The target is a peptidase S24/S26A/S26B/S26C domain-containing protein from Erythrobacteraceae.

Target sequence: MIGYKIAMIRDKSMEPRLPKGSLVLFKSKVRPKRGDTVLALHPEIGKVVQRVTAVGRKGGVHLSAECKRGDEAQSVGRVEPADVLGVMVRRLV

Starting nanobody, numbered sequentially along the chain: QVQLVESGGGLVQAGGSLRLSCAASGRPLSLFDVGWFRQAPGKERDIVAAIGSSSSTTYYADSVKGRFTISRDNAKNTVYLQMNSLKPEDTAVYYCNAGGSLEGGKRVESSWGQGTQVTVSS

Folding the sequences together gives this model.
């Protein structure tokens, strides 16, 4: 069954599309694919929202920031599939 | 893991008011962005309102703007939905849900509760 999650964008890594402070709706239990924006819980960084640039054959999900020169944020890189909490449905505010 | 329990629903006449509660246990709800959702019979679950964990940022669906107010009371570990000027089309089961959080290096998740029924008669 598909569930929903809400997350606030807490850094500038997804600017200009998702500014810091935005609230975003995510759909859980959906397999992420290239081009999706996802909510993930990275074990070292914490809660992140970034774009999927690739999904590896073993399921690793590769995340990148969208900001051009993110001196405050940078691409997270690879996360495990289990650490992806949801795929973006839409920006709420 | 965080457990969420919805309450405060009931039967009310159109124009009336109800306050729904989303009480959390297991983890501080202040760590989570929280949304209220509703599901009428035969329809998909849809978002009604949301509140961010670290700010006063709120969202309201167009159908409820000006009538509903979401709020957070961290001391009681509870998020509320104040529903005023209720209409029959607000009839639904109401659910709250929280986004994931990382606490102490471990992932903290919420699940859907049983919801609370709101019935608005004309």
């Amino acid at each position: 069954m598909i569930g929903y999650k809400i997350a606030m964008i807490r850094d500038k890594s997804m600017e200009p599309r998702l500014p810091k402070g935005s609230l975003v709706l995510f759909k859980s239990k959906v397999r992420p694919k290239r081009g999706d924006t996802v909510l993930a819980l990275h074990p070292e960084i914490g809660k992140v929202v970034q774009r999927v640039t690739a999904v590896g054959r073993k399921g690793g999900v590769h995340l990148s920031a969208e900001c051009k020169r993110g001196d405050e944020a940078q691409s997270v890189g690879r996360v495990e599939p289990a650490d992806v909490l949801g795929v973006m449905v839409r920006r709420l505010v | 893991q965080v457990q969420l329990v919805e309450s405060g629903g009931g039967l009310v006449q159109a124009g009336g008011s109800l306050r729904l509660s989303c009480a959390a246990s297991g983890r501080p709800l202040s760590l989570f962005d929280v949304g209220w959702f509703r599901q009428a019979p035969g329809k998909e679950r849809d978002i009604v309102a949301a509140i961010g964990s670290s700010s006063s940022t709120t969202y309201y669906a167009d159908s409820v703007k000006g009538r509903f107010t979401i709020s957070r009371d961290n001391a009681k570990n509870t998020v509320y939905l104040q529903m005023n000027s209720l209409k029959p089309e607000d009839t639904a089961v109401y659910y709250c849900n929280a986004g994931g959080s990382l606490e102490g290096g471990k992932r903290v998740e919420s699940s859907w509760g049983q919801g609370t029924q709101v019935t608005v008669s004309s």

All structures and outcomes here are computed predictions, not experimental measurements.

## Candidate 1: G52W

The nanobody's G52, in CDR2, only grazes target L23. With G52W the candidate ranks far worse than the starting design, which remains the incumbent. No reliable bound arrangement emerges, so there are no new contacts to read. A position that holds glycine may simply lack room for an indole ring.

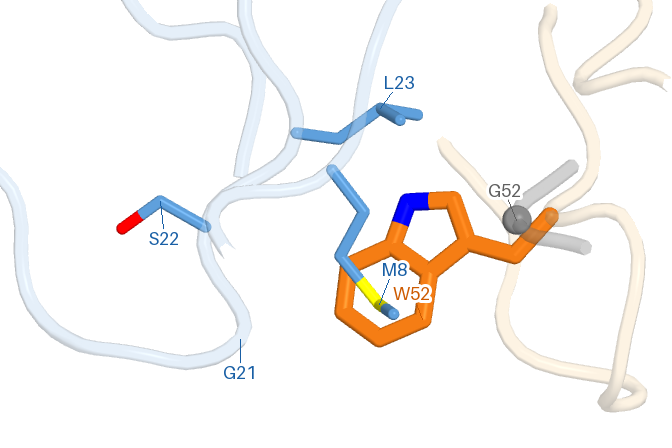
G52W near target M8, G21, S22 and L23, with the old side chain in gray, the new one in orange and target residues in blue. These views use one predicted model apiece and draw its polar contacts as dashes; only those that persist from model to model count as bonds in the text.

## Candidate 2: S101V

S101, in CDR3, lies in light contact with target L41 and K47. S101V brings a predicted gain and becomes the incumbent. Valine touches the same residues just as lightly, while binder E109 gains a salt bridge to target K5. The benefit may be indirect, with the branched side chain restricting the loop's shape.

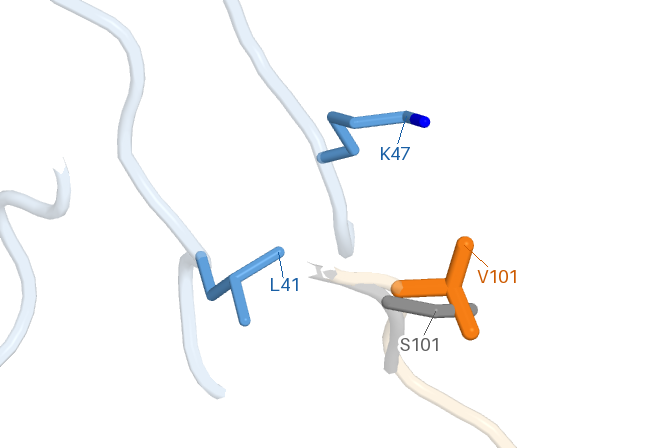
S101V beside target L41 and K47.

## Candidate 3: E103R

E103R reverses the charge of a CDR3 residue that has no lasting contact with the target. Predicted binding is much weaker, and the mutation is dropped. Arginine finds no partner either, so contacts do not explain the loss. Longer-range repulsion is possible, since this face of the target carries K5, R10 and K47.

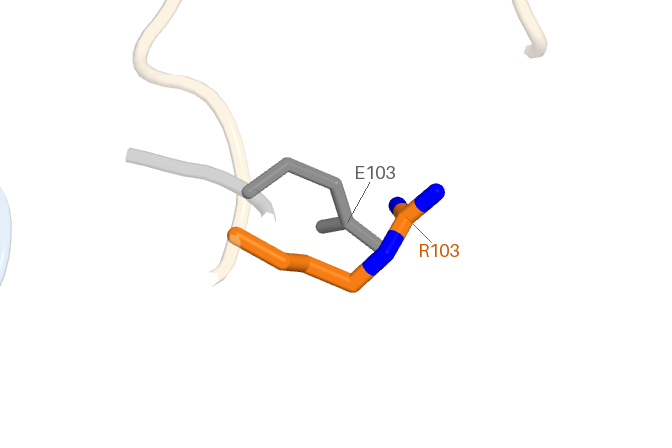
E103R, with no target residue close enough to be drawn.

## Candidate 4: S54I and G99W

In CDR2, S54 hydrogen-bonds to target R10; in CDR3, G99 brushes target I6. Together, S54I and G99W score far below the incumbent, and neither is kept. Isoleucine rests against target M8 and R10, and tryptophan spreads over K5, I6, A7, L39 and L85. Binder D33, however, loses contact with target I6 and A7 and its salt bridge to K47. The added bulk may displace existing interactions, though the blame cannot be assigned to either mutation.

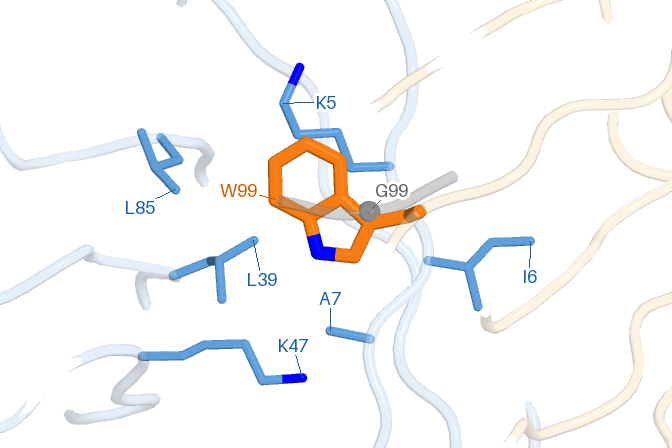
G99W among target K5, I6, A7, L39, K47 and L85.

## Candidate 5: G99E

G99E alone replaces the glycine that brushes target I6. Predicted binding is stronger, and this candidate, carrying S101V and G99E, takes over as incumbent. Glutamate lies along target K5 and I6 and forms a salt bridge with K5. Further along CDR3, V101 settles against target K47, G105 makes a backbone-to-backbone hydrogen bond with K47, and K106 bonds to the backbone of target E44. The charge pair probably anchors the loop, outweighing binder D33's lost contacts with target A7, M8 and K47.

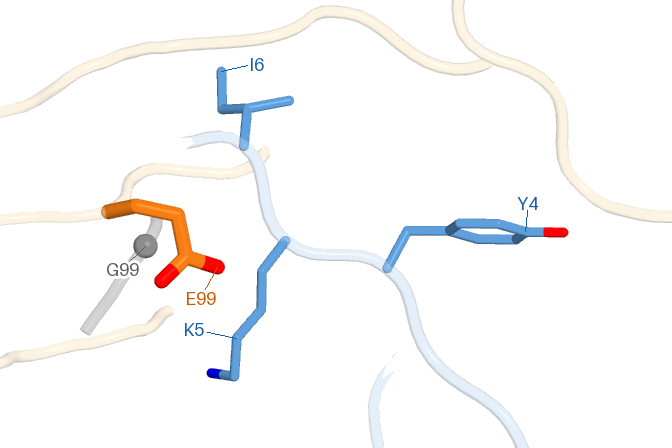
G99E beside target Y4, K5 and I6.

## Candidate 6: E103R with E99 present

Binder E103 still has no stable target partner when E103R is made on the new incumbent. The candidate ranks about the same, and E103 stays. Arginine again makes no lasting contact. The acidic E99 may cushion the charge reversal that was so costly before, which illustrates how a mutation's effect depends on its background.

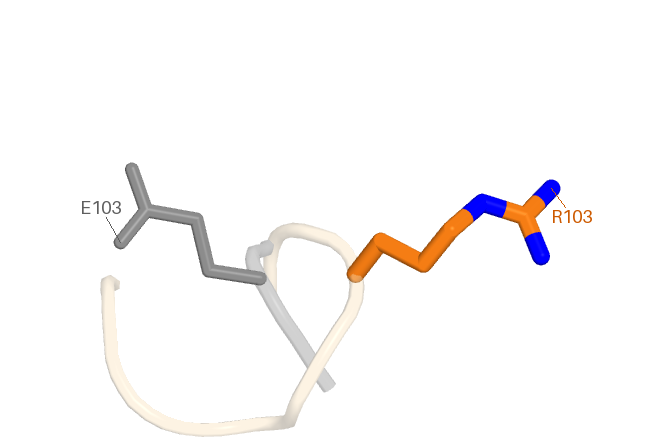
E103R in the G99E background, with no target residue near enough to show.

## Candidate 7: E99Y

Binder E99 contacts target K5 and I6 and pairs with the charge of K5. E99Y produces a large predicted loss and is discarded. Tyrosine reaches further, adding target A7 and L39, but cannot form the salt bridge. Binder K106 and V108 also slip from target E44 and K47, respectively. Extra nonpolar contact appears to be a poor substitute for the charge pair.

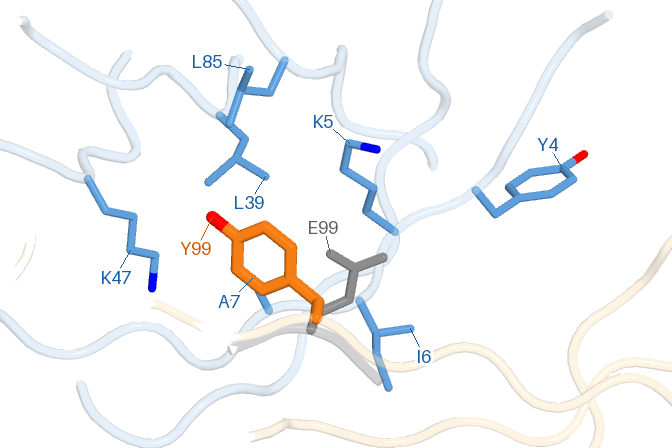
E99Y among target Y4, K5, I6, A7, L39, K47 and L85.

## Candidate 8: E99Q

E99Q swaps the glutamate paired with target K5 for a neutral residue of nearly the same shape. The candidate ranks far worse, so E99 is retained. Glutamine still lies against target K5 and I6, but the salt bridge is gone, as are the hydrogen bonds from binder G105 and K106. New bonds from binder G100 to target K47 and from R107 to target D83 do not compensate. This close comparison points to negative charge as the useful feature at position 99.

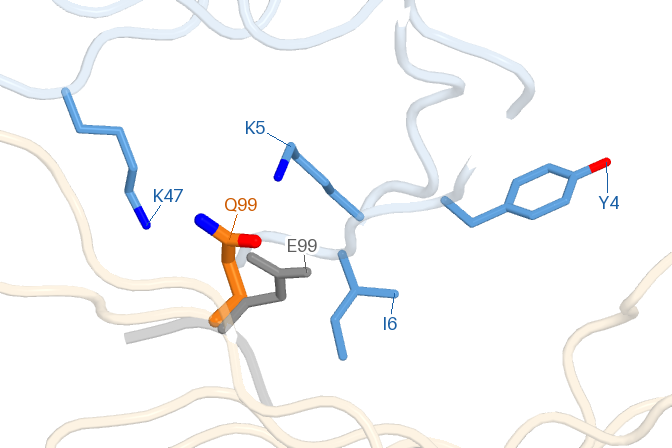
E99Q beside target Y4, K5, I6 and K47.

## Candidate 9: G52Q

In the incumbent, binder G52 just reaches target M8. G52Q scores far below it and is set aside. Glutamine presses against M8 and hydrogen-bonds to the backbone of target G21. Meanwhile, binder D33 loses its bond to the M8 backbone and its salt bridge to target R10, and binder S53 loses its bond to R10. Taken with G52W, this suggests that a sizeable side chain here pushes neighboring residues off the target.

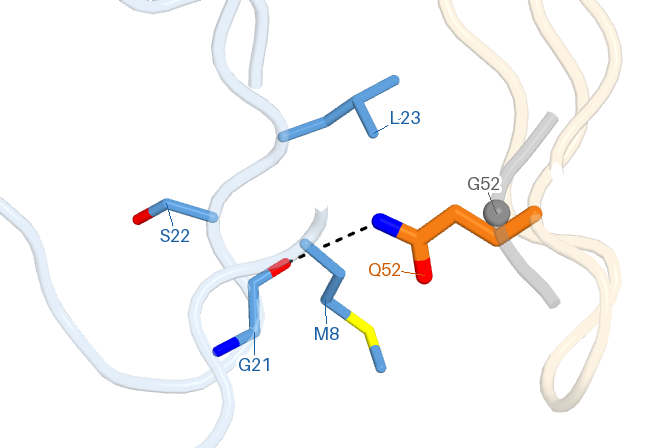
G52Q near target M8, G21, S22 and L23.

## Candidate 10: S53F and T57S

In CDR2, S53 hydrogen-bonds to target R10, and T57 rests against target V93. The combination of S53F and T57S ranks better, and both mutations join the incumbent. Phenylalanine lies against target M8 and R10, while serine contacts M8 and L23 and bonds to the G21 backbone. Binder D33 regains target A7 and M8, and framework F37 regains target I6. An aromatic ring suits methionine and the flat face of arginine, and the smaller serine may let the loop sit closer. Their separate contributions are unknown.

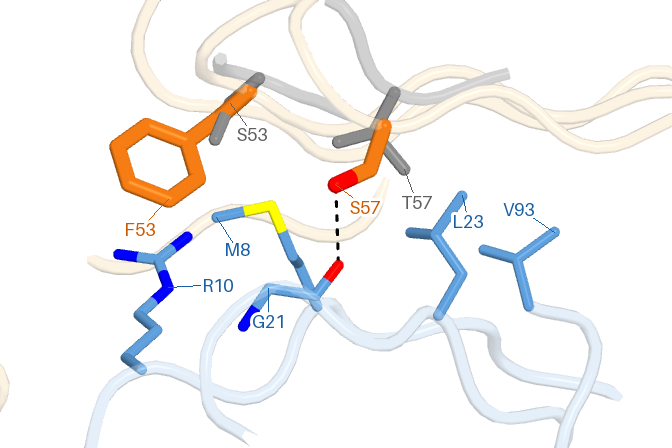
S53F and T57S with target M8, R10, G21, L23 and V93.

## Candidate 11: V101D

Binder V101 now sits against target R10 and K47, both positively charged. With V101D, predicted binding is weaker, and valine stays. Aspartate does form a salt bridge to R10 and keeps contact with K47. However, binder I47 shifts from target L25 and L92 to I6, and binder E99 loses I6. The new charge pair may not repay that rearrangement or the cost of stripping water from a carboxylate.

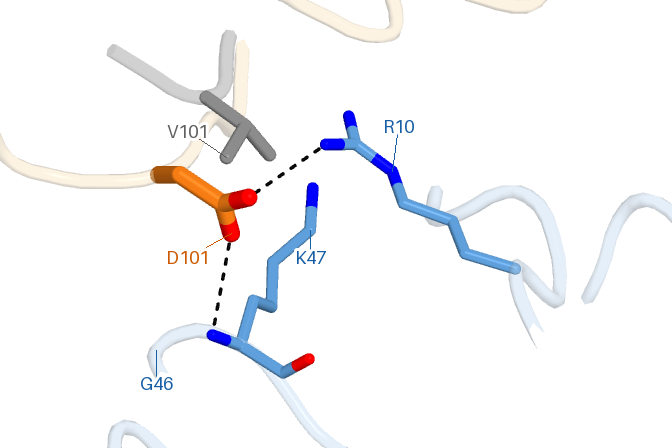
V101D beside target R10, G46 and K47.

## Candidate 12: I51V

I51V trims a methyl group from a CDR2 residue in marginal contact with target L23. The result is a predicted loss, and the incumbent stands. Valine's contact is equally marginal, but CDR3 rearranges: E99 and G100 bond to target K47, while V101 and G105 let go of it and K106 loses its bond to target E44. Isoleucine may support the nanobody's own fold, since the local contacts do not explain the result.

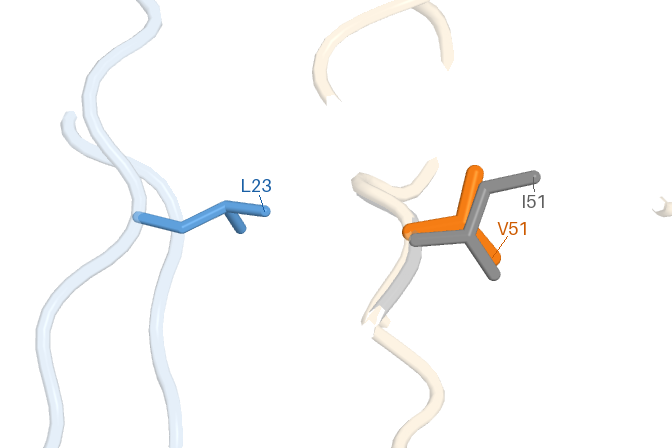
I51V near target L23.

## Candidate 13: S54V

Binder S54 at this stage only skims target M8. S54V ranks far worse and is not carried forward. Valine makes fuller contact with M8, but binder D33 leaves target A7 and M8 for L23, and binder F37 loses target I6. A branched, nonpolar residue in this turn seems to disturb the seating of the wider interface.

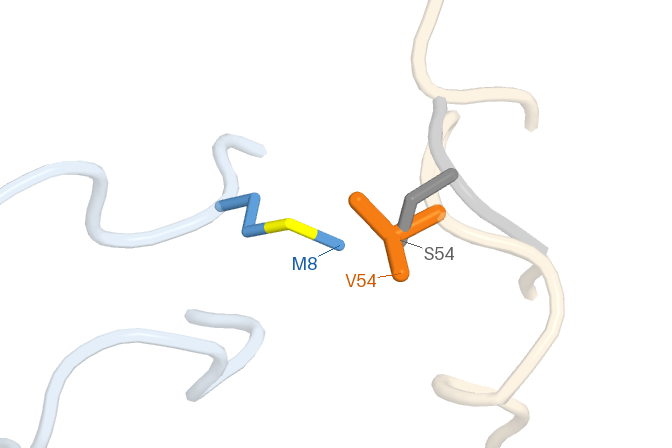
S54V beside target M8.

## Candidate 14: N97F

N97, at the base of CDR3, lightly touches target Y4, K5 and I6. N97F makes predicted binding much weaker, so asparagine remains. The ring lies against K5 and I6, while binder E99 loses its close packing with K5 and gains a salt bridge to target K47. Binder G105 and K106 lose their hydrogen bonds to the target backbone. Phenylalanine probably crowds the space that E99 uses.

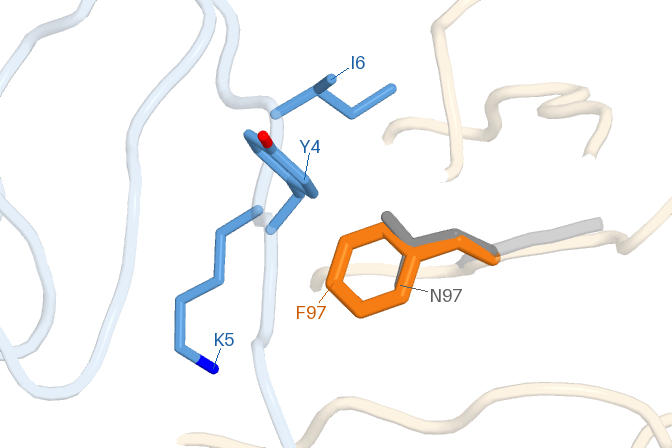
N97F beside target Y4, K5 and I6.

## Candidate 15: K106T

K106, in CDR3, lies against target E44 and hydrogen-bonds to its backbone. K106T scores about level with the incumbent, which is kept. Threonine only brushes target L41, E44 and G46, and the binder's own E44 gains a hydrogen bond to target Y4. The lysine's contacts therefore seem dispensable, or at least easily offset.

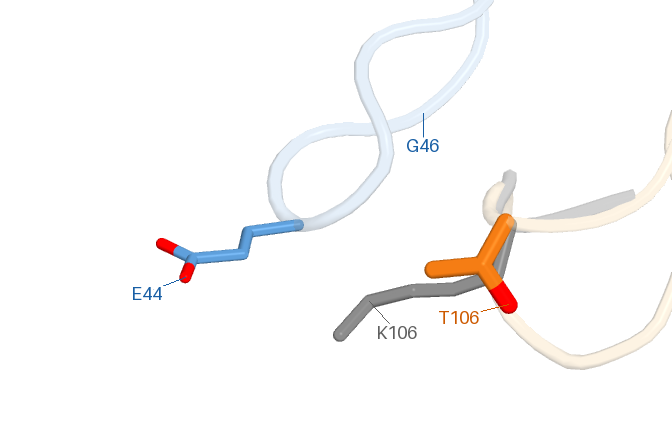
K106T near target E44 and G46.

## Candidate 16: S54G

S54G removes the binder side chain that skims target M8. A large predicted loss follows, and serine is retained. Glycine has no lasting target contact, binder D33 loses target A7 and M8, and binder I47 loses target L25. New polar links to target Y4, R10 and R90 do not make up the difference. Since valine also fares badly, serine's small polar side chain may be what holds this turn in shape.

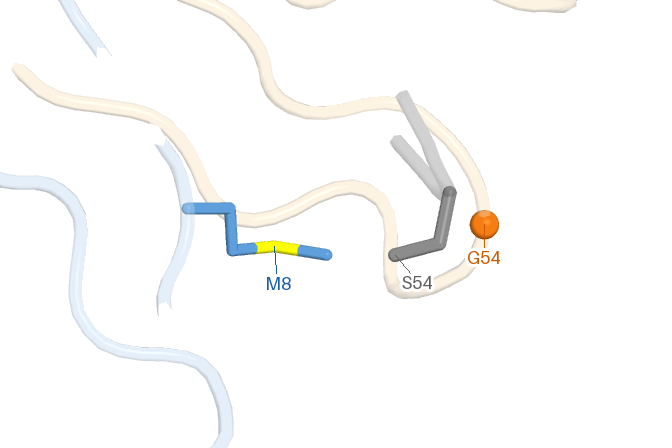
S54G near target M8.

## Candidate 17: F53P

Binder F53 covers target M8 and R10. With F53P the candidate scores far below the incumbent and is rejected. Proline hardly reaches R10, binder D33 loses target A7 and M8, and binder F37 loses target I6. Both the missing aromatic surface and proline's constraint on the backbone could contribute.

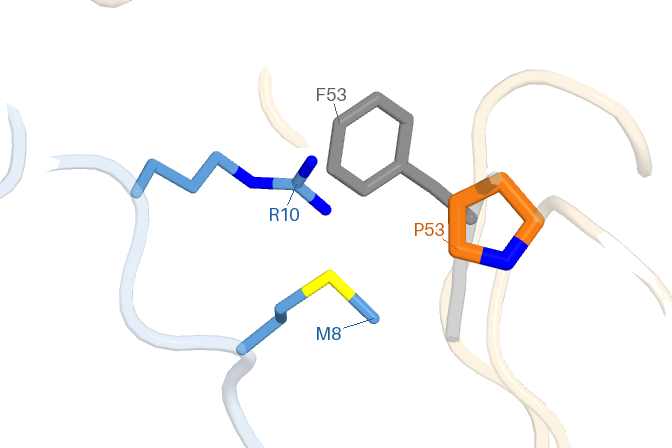
F53P near target M8 and R10.

## What this target favors

The best design is candidate 10, which carries S53F, T57S, G99E and S101V. It ranks far better than the starting nanobody, and its interface is modelled with confidence.

Final sequence: QVQLVESGGGLVQAGGSLRLSCAASGRPLSLFDVGWFRQAPGKERDIVAAIGFSSSSTYYADSVKGRFTISRDNAKNTVYLQMNSLKPEDTAVYYCNAEGVLEGGKRVESSWGQGTQVTVSS

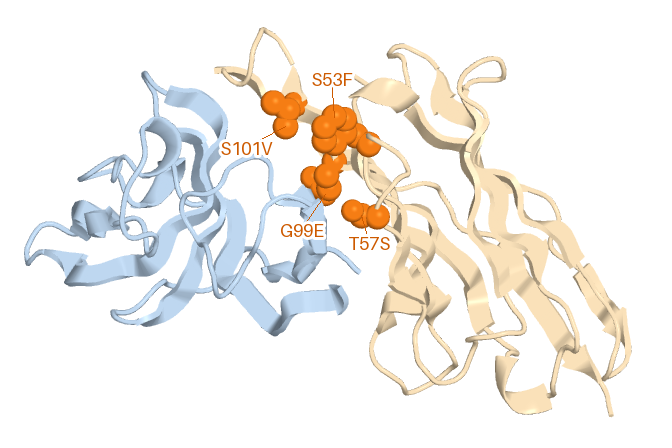
The whole final complex, with the target in pale blue, the binder in pale orange and the side chains that differ from the start as orange spheres.

The predictions favor a binder that covers the target's nonpolar strands and meets nearby basic residues with precisely placed acids. Framework F37, I47 and W112, together with CDR2 Y59, supply aromatic and aliphatic cover for target Y4, I6, L25, L92 and V93. CDR1 D33 bonds to the backbone of target M8 and pairs with R10. These positions are not varied, but D33's contacts erode in several lower-ranking candidates.

In CDR3, the clearest preference is for glutamate at position 99, opposite target K5. Valine at 101, against target R10 and K47, does better than serine or aspartate. Binder G105 and V108 also hold target K47, while position 106 tolerates threonine. In CDR2, the favored arrangement pairs an aromatic residue at 53, over target M8 and R10, with serine at 57, by the G21 backbone. Glycine at 52, serine at 54 and isoleucine at 51 are best kept, although they make little direct contact.

The predictions argue against bulk at binder positions 52 and 97, proline at 53, a neutral residue at 99, and arginine at 103 when E99 is absent. Above all, they disfavor gaining a local contact at the expense of those that already seat the binder on target K5, I6, M8 and R10.